Interviewer: The target is a bacterial DUF3303 domain-containing protein.

Target sequence: MDRYLIVSPHTVEECKKAIHQVHALGYITHFDWGCAVGDHTGWAIIEADSEAEALLVVPSFERPKARAVRLKKFSPEEVRGMHAAS

Starting minibinder sequence: MKELYEQLQNVWMKIFDLKYNGLENSKEYKKAIKEYDKLLKRLKKLGIATESEIEKIKKNPGFFSDDPKAVIEAVIVRAKIFDRLDERIKEEQ

Structure prediction before any mutation:
Amino acid sequence: MDRYLIVSPHTVEECKKAIHQVHALGYITHFDWGCAVGDHTGWAIIEADSEAEALLVVPSFERPKARAVRLKKFSPEEVRGMHAAS
Amino acid sequence: MKELYEQLQNVWMKIFDLKYNGLENSKEYKKAIKEYDKLLKRLKKLGIATESEIEKIKKNPGFFSDDPKAVIEAVIVRAKIFDRLDERIKEEQ
């Protein structure tokens, strides 16, 4: 499994529907929303086996506009190792 | 098929809300679980969900588990079920 950042933009008119459908899916507590500051996007960080699988947490009506970005977390040790290996 | 879709949304949200508010010992929760079980049997009978998929979502009806992998697996299964229901609803039109 890899970690993915879900980026799910929608229109202001779509906000209620998107939030409702994520709740119906059972994942509402894992999404963060920018609607209060006018950025109509939902974000989540999830572990999944693929980008396509990660995107399933996005309601189907907005899924075509969504992205799943594969993430890497660097440790301080890994950063030092990059310089040592060169 | 639209009625089944709406029934599933409502029961899943009700179970979520009751469990989120600590009401899993309530009569309302027990009733919702019975309705959920009936709807899961209908999904299997209609060929919309497999036995394996039903087992995964039956274990985590309230979306709250100490095993985060089990939670996301159940959510993914539910998403696939909604997608299949959407497809069947479009075919009925």

Designer: All structures and binding changes here are computed predictions, not measurements.

Interviewer: What does the binder mutation I72Y do?

Designer: I72, on helix 4, rests against target Y27 and I46. Predicted affinity is about the same, so the starting design remains the parent. Tyrosine trades Y27 for target M1, E47, A48 and V57 and hydrogen-bonds to the E53 backbone, but the wider reach brings no evident benefit.

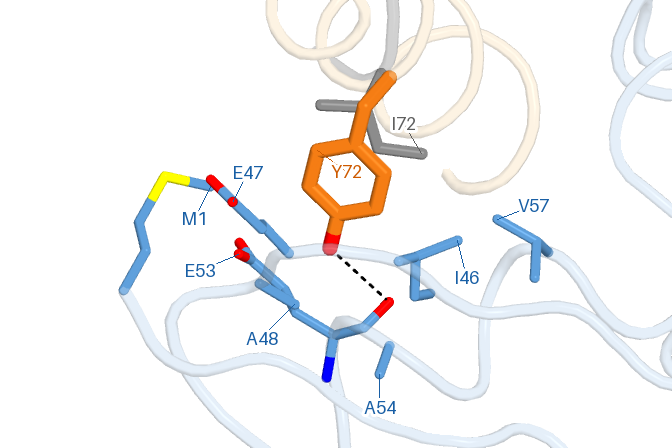
I72Y near target M1, I46, E53 and V57, with the old side chain gray, the new one orange and target residues blue. The close-ups each come from a single predicted structure, whose polar contacts are dashed; the discussion ignores those that don't recur across predictions.

Interviewer: How about F16S, on helix 1?

Designer: F16 lies across target H23, G26, I28 and T29. The calculation disfavors serine. It only grazes H23, and binder Y20 loses target T29. A small polar group probably cannot cover the surface that the ring does.

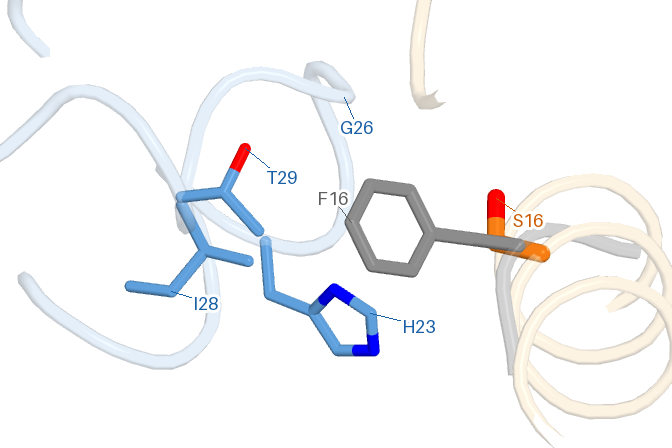
F16S beside target H23, G26, I28 and T29.

Interviewer: And V75H, on helix 4?

Designer: V75 sits against target L25 and Y27. This mutation is expected to reduce affinity. Histidine keeps both, reaches target V57 and hydrogen-bonds to the L25 backbone, while binder Y20 loses target T29. Burying a polar ring among hydrophobic side chains may cost more than the bond repays.

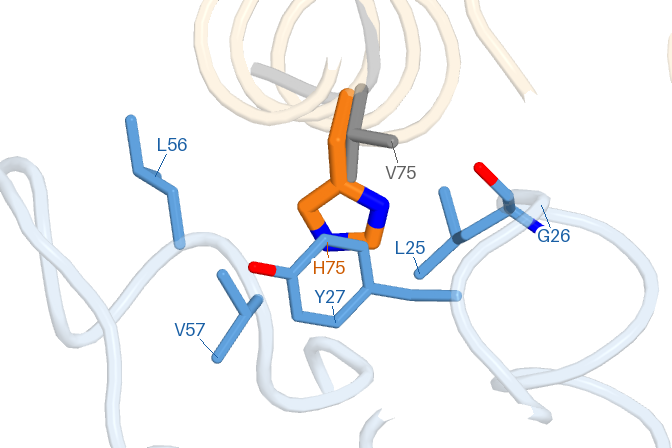
V75H among target L25, Y27 and V57.

Interviewer: What happens with F63D and K69R together?

Designer: F63, in a loop, touches target L25 and G26, and K69, on helix 4, touches target M1. The pair is predicted to be tolerated, without a gain, and is not kept. Aspartate hydrogen-bonds to target T29 and H30, while arginine stays on M1. The polar contacts may offset the lost ring.

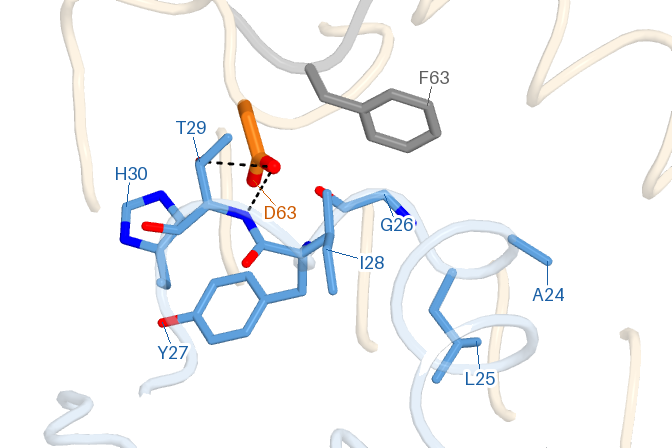
F63D near target L25, G26, T29 and H30.

Interviewer: What about W12F with A79L?

Designer: W12, on helix 1, only brushes target A24, and A79, on helix 4, meets target L56. The variant is predicted to be damaging. Phenylalanine contacts target A24, L25 and G26, and leucine adds L25, but binder F63, I72 and V75 each lose some packing. Leucine may crowd its neighbors, though neither mutation is isolated.

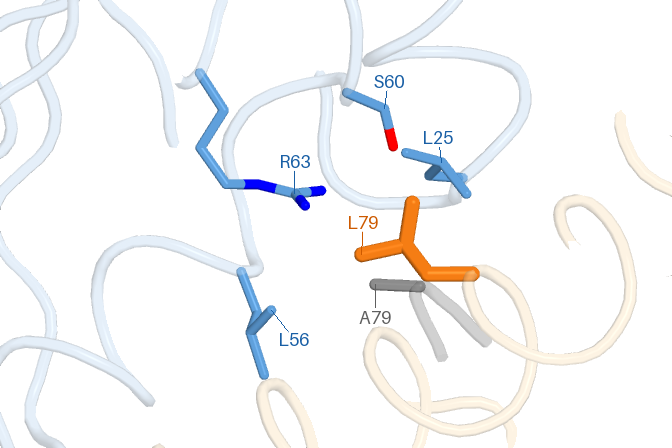
A79L with target L25, L56, S60 and R63.

Interviewer: And M13L with D17N, both on helix 1?

Designer: M13 lies against target H20, H23 and A24, and D17 hydrogen-bonds to H23. Affinity is expected to fall. Leucine misses H20, asparagine loses the bond, and binder F16 slips off target G26 and T29. The histidines may prefer a longer side chain at 13, an acid at 17, or both.

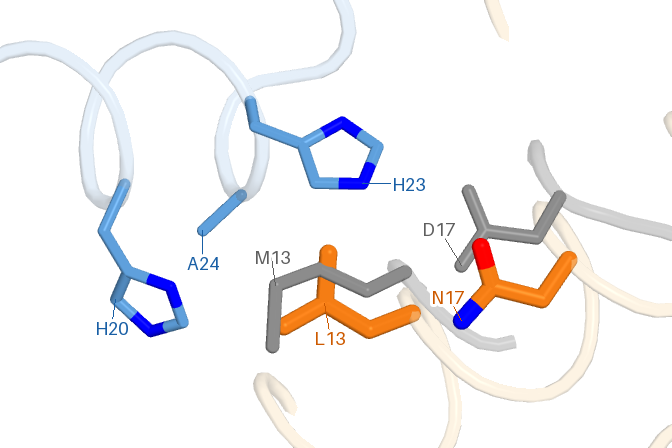
M13L and D17N facing target H20, H23 and A24.

Interviewer: How does F63S fare?

Designer: It removes the loop's ring from target L25 and G26. The calculation is essentially indifferent, and the parent stays. S63 hydrogen-bonds with target G26, T29 and H30, partly through its backbone, while binder F16 shifts from target I28 and T29 toward L25. The gains and losses seem to cancel.

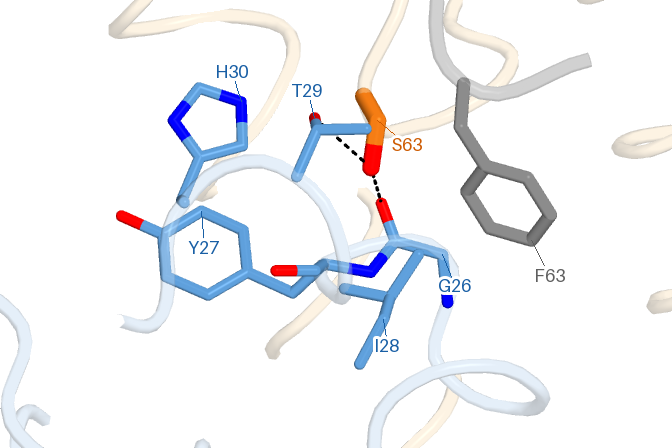
F63S near target G26, T29 and H30, with the old binder laid onto the new pose.

Interviewer: What does I76P do?

Designer: I76, on helix 4, touches target E53. Proline is disfavored by the calculation. It still meets E53, but binder I72 loses target Y27 and binder V75 loses target L25. Lacking a backbone amide hydrogen, proline probably distorts the helix that positions them.

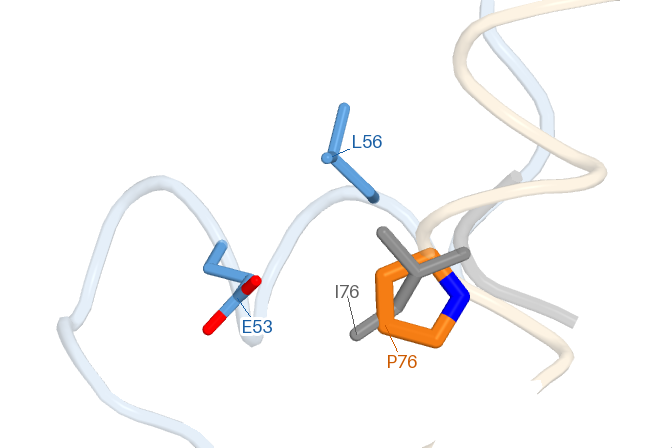
I76P beside target E53 and L56.

Interviewer: And A79G?

Designer: The alanine methyl rests on target L56. Removing it is expected to reduce affinity. Glycine scarcely reaches target L25 or L56, and binder V75 moves from L25 to target V57. Lost packing and a more flexible helix are both plausible causes.

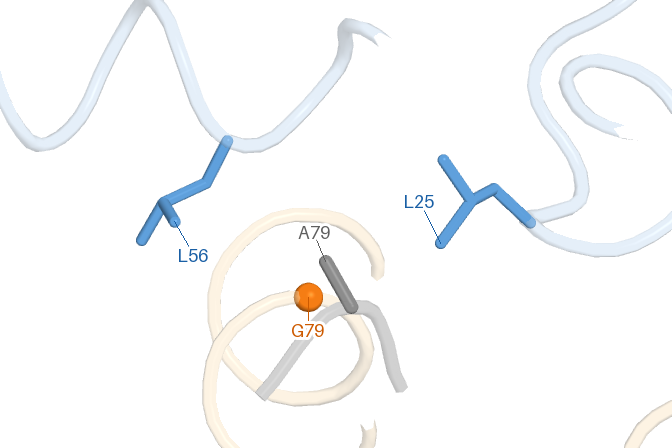
A79G next to target L25 and L56.

Interviewer: What about K69R alone?

Designer: Lysine contacts target M1. Arginine is predicted to be neutral and is not carried forward. It keeps M1 and adds a salt bridge to target D49, perhaps worth little because water competes for both charges.

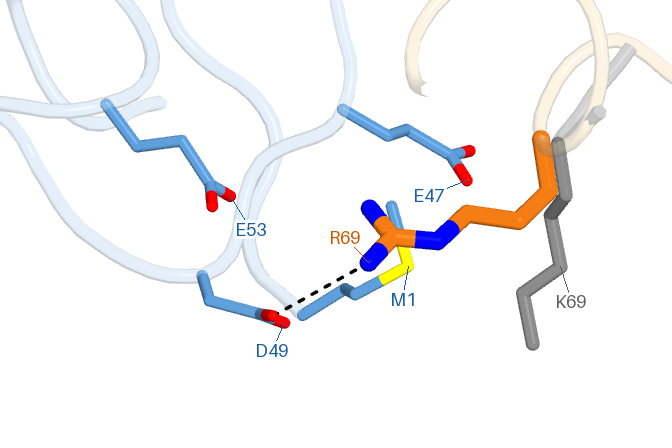
K69R near target M1, E47, D49 and E53.

Interviewer: How about D83L, farther along helix 4?

Designer: D83 forms a salt bridge with target R63. The mutation is predicted to be damaging. Leucine makes only glancing contact with target L56 and R63, so it apparently gives up a charge pair without useful packing in return.

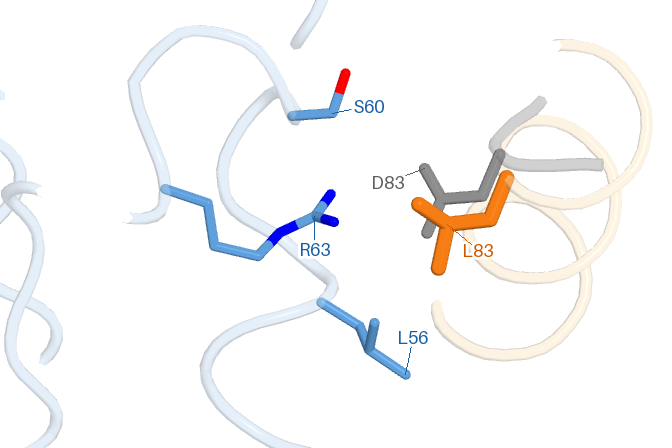
D83L with target L56, S60 and R63.

Interviewer: And I76F?

Designer: In the parent, I76 touches just target E53. Phenylalanine is expected to enhance affinity, and this variant becomes the parent. The ring keeps E53 and reaches target I46, A48, L56 and V57, probably filling a hydrophobic patch that isoleucine leaves open.

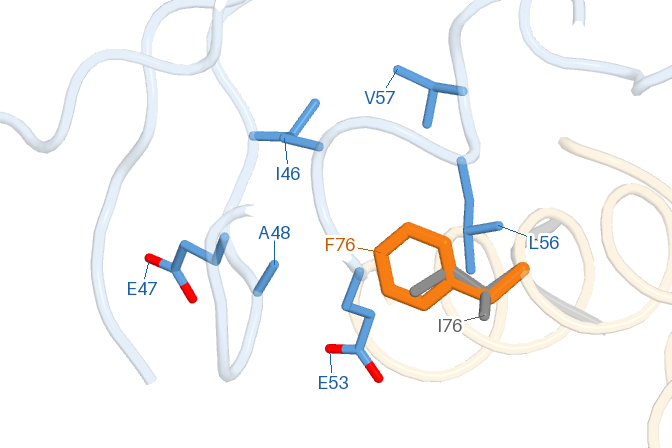
I76F among target I46, A48, E53, L56 and V57.

Interviewer: What do M13E and V71I do on that parent?

Designer: M13 lies on target H20, H23 and A24, while V71, on helix 4, has no stable target contact. The pair is predicted to be advantageous, and both join the parent. Glutamate keeps that packing and hydrogen-bonds to both histidines, and isoleucine reaches target Y27. Binder Y5 gains a bond to target Q21, though binder F76 loses target I46 and A48. The polar pairing, the added packing or both could be responsible.

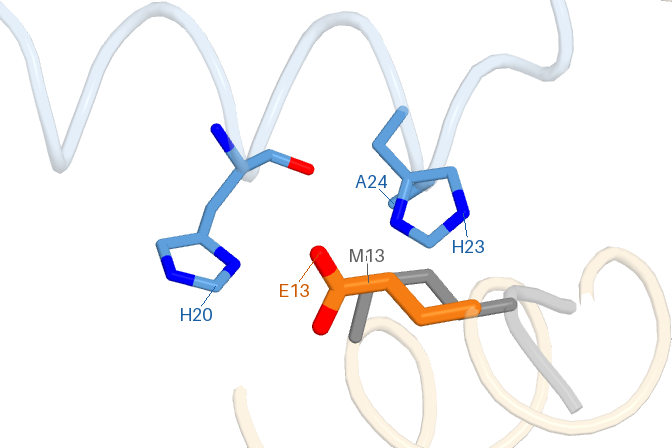
M13E facing target H20, H23 and A24.

Interviewer: What about E13L with I71V?

Designer: E13 bonds to target H20 and H23, and I71 leans on target Y27. The calculation strongly disfavors this variant. Leucine retains only packing with target H23 and A24, valine hardly reaches Y27, and binder Y5 loses its bond. Undoing these interactions likely explains the drop, but each mutation's share is unknown.

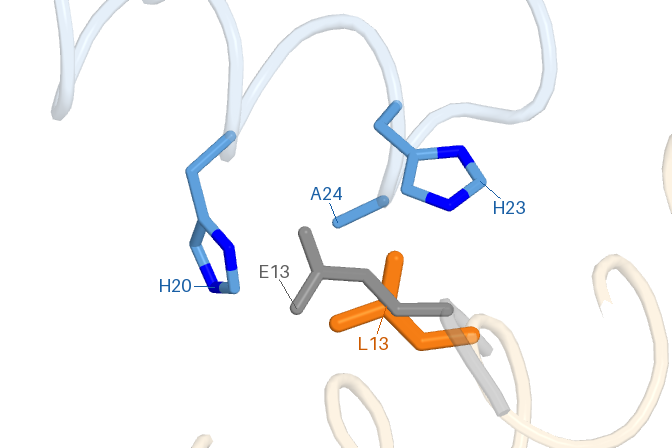
E13L beside target H20, H23 and A24.

Interviewer: And Q9H with R78S?

Designer: Q9, on helix 1, touches target A24. R78, on helix 4, lies against target L25 and hydrogen-bonds to its backbone. Together the mutations are expected to reduce affinity sharply. The modelled binding arrangement is too uncertain to describe, so no new contacts can explain the result.

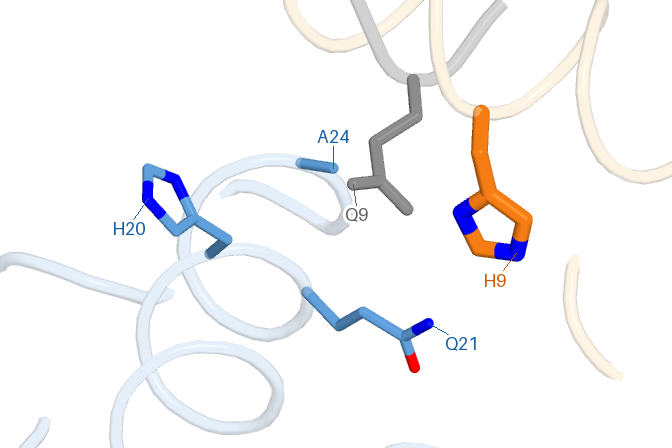
Q9H with target H20, Q21 and A24.

Interviewer: How does F63W fare?

Designer: In this parent, F63 touches only target G26. Tryptophan is predicted to be tolerated, with no advantage, and is not kept. It merely skims G26, while binder I71 gains target H30 and binder E13 loses its bond to target H23. The larger ring seems to find nothing to fill.

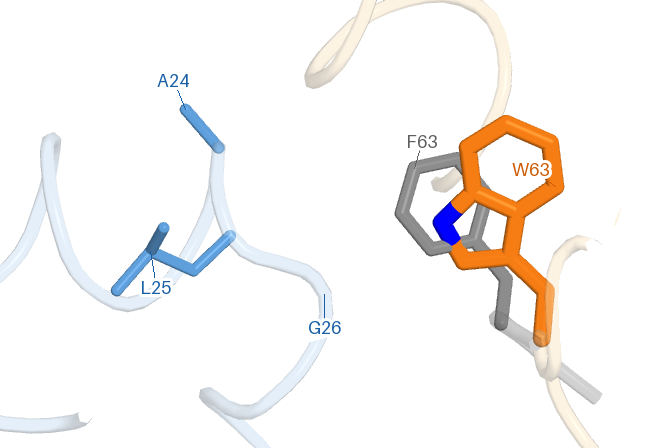
F63W near target A24, L25 and G26.

Interviewer: What happens with F16L and D86V?

Designer: F16 covers target H23, G26 and I28, and D86, on helix 4, hydrogen-bonds to target S60. The variant is predicted to be severely damaging. Leucine keeps only H23, valine cannot make the S60 bond, and binder E13 loses its bond to H23. As with F16S, losing the ring may matter, although D86V could contribute.

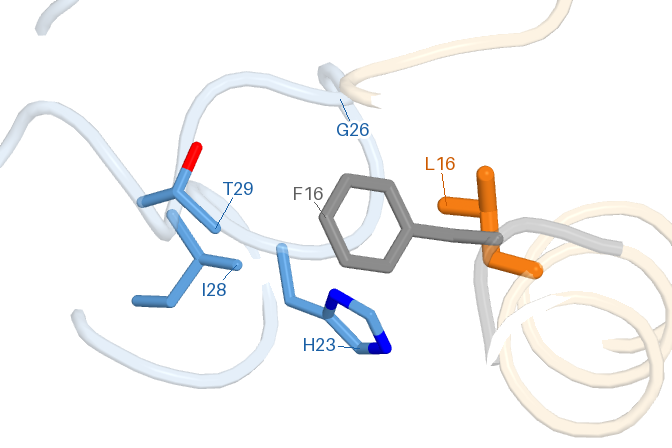
F16L beside target H23, G26, I28 and T29.

Interviewer: And Q9V with K80R?

Designer: Q9 touches target A24, and K80, on helix 4, rests on target L56. The calculation disfavors the pair. Valine adds target H20 and arginine adds a salt bridge to target E53, but binder E13 and R78 lose their hydrogen bonds to target H23 and L25, respectively. Those losses may outweigh the additions.

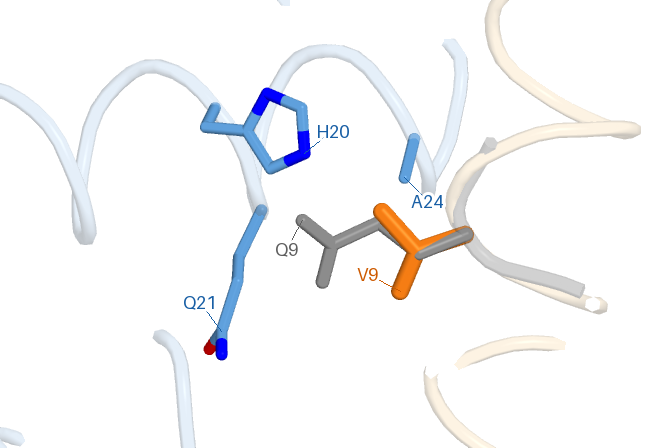
Q9V near target H20, Q21 and A24.

Interviewer: Which design comes out best overall?

Designer: The one carrying M13E, V71I and I76F. The calculation favors it greatly over the start, and its interface is predicted with confidence.

Final sequence: MKELYEQLQNVWEKIFDLKYNGLENSKEYKKAIKEYDKLLKRLKKLGIATESEIEKIKKNPGFFSDDPKAIIEAVFVRAKIFDRLDERIKEEQ

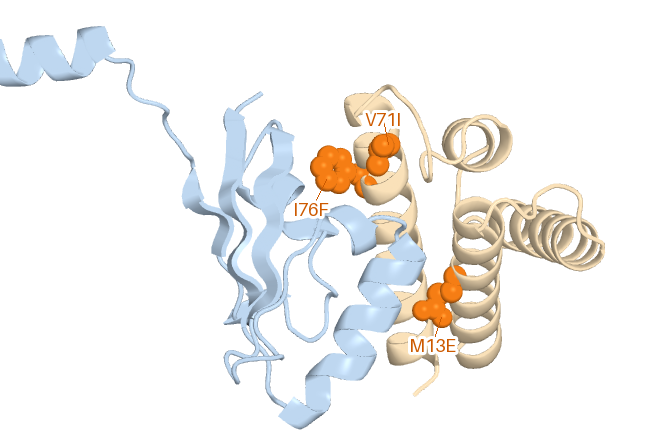
The final complex, with the target pale blue, the binder pale orange and the side chains of M13E, V71I and I76F as orange spheres.

Interviewer: What does this target want from a binder?

Designer: The predictions favor an interface carried by helices 1 and 4. On helix 4, they favor hydrophobic side chains against target L25, Y27, L56 and V57: phenylalanine at 76, the only gain traced to a single mutation, with compact V75 and A79. Polar contacts border this patch, with binder D83 pairing with target R63. Binder R78 and D86 may help too, though each is changed only alongside another mutation.

On helix 1, they favor phenylalanine at 16 over target G26 and I28, and apparently acids at 13 and 17 facing the target histidines. The support for glutamate at 13 is shared with isoleucine at 71. Binder positions 63, 69 and 72 accept the replacements tried without improving.

The predictions argue against proline or glycine in the contacting stretch of helix 4, histidine at 75, shrinking residue 16 or replacing the acid at 83 with leucine. Extra contacts alone do not ensure higher predicted affinity, especially when existing ones are lost elsewhere.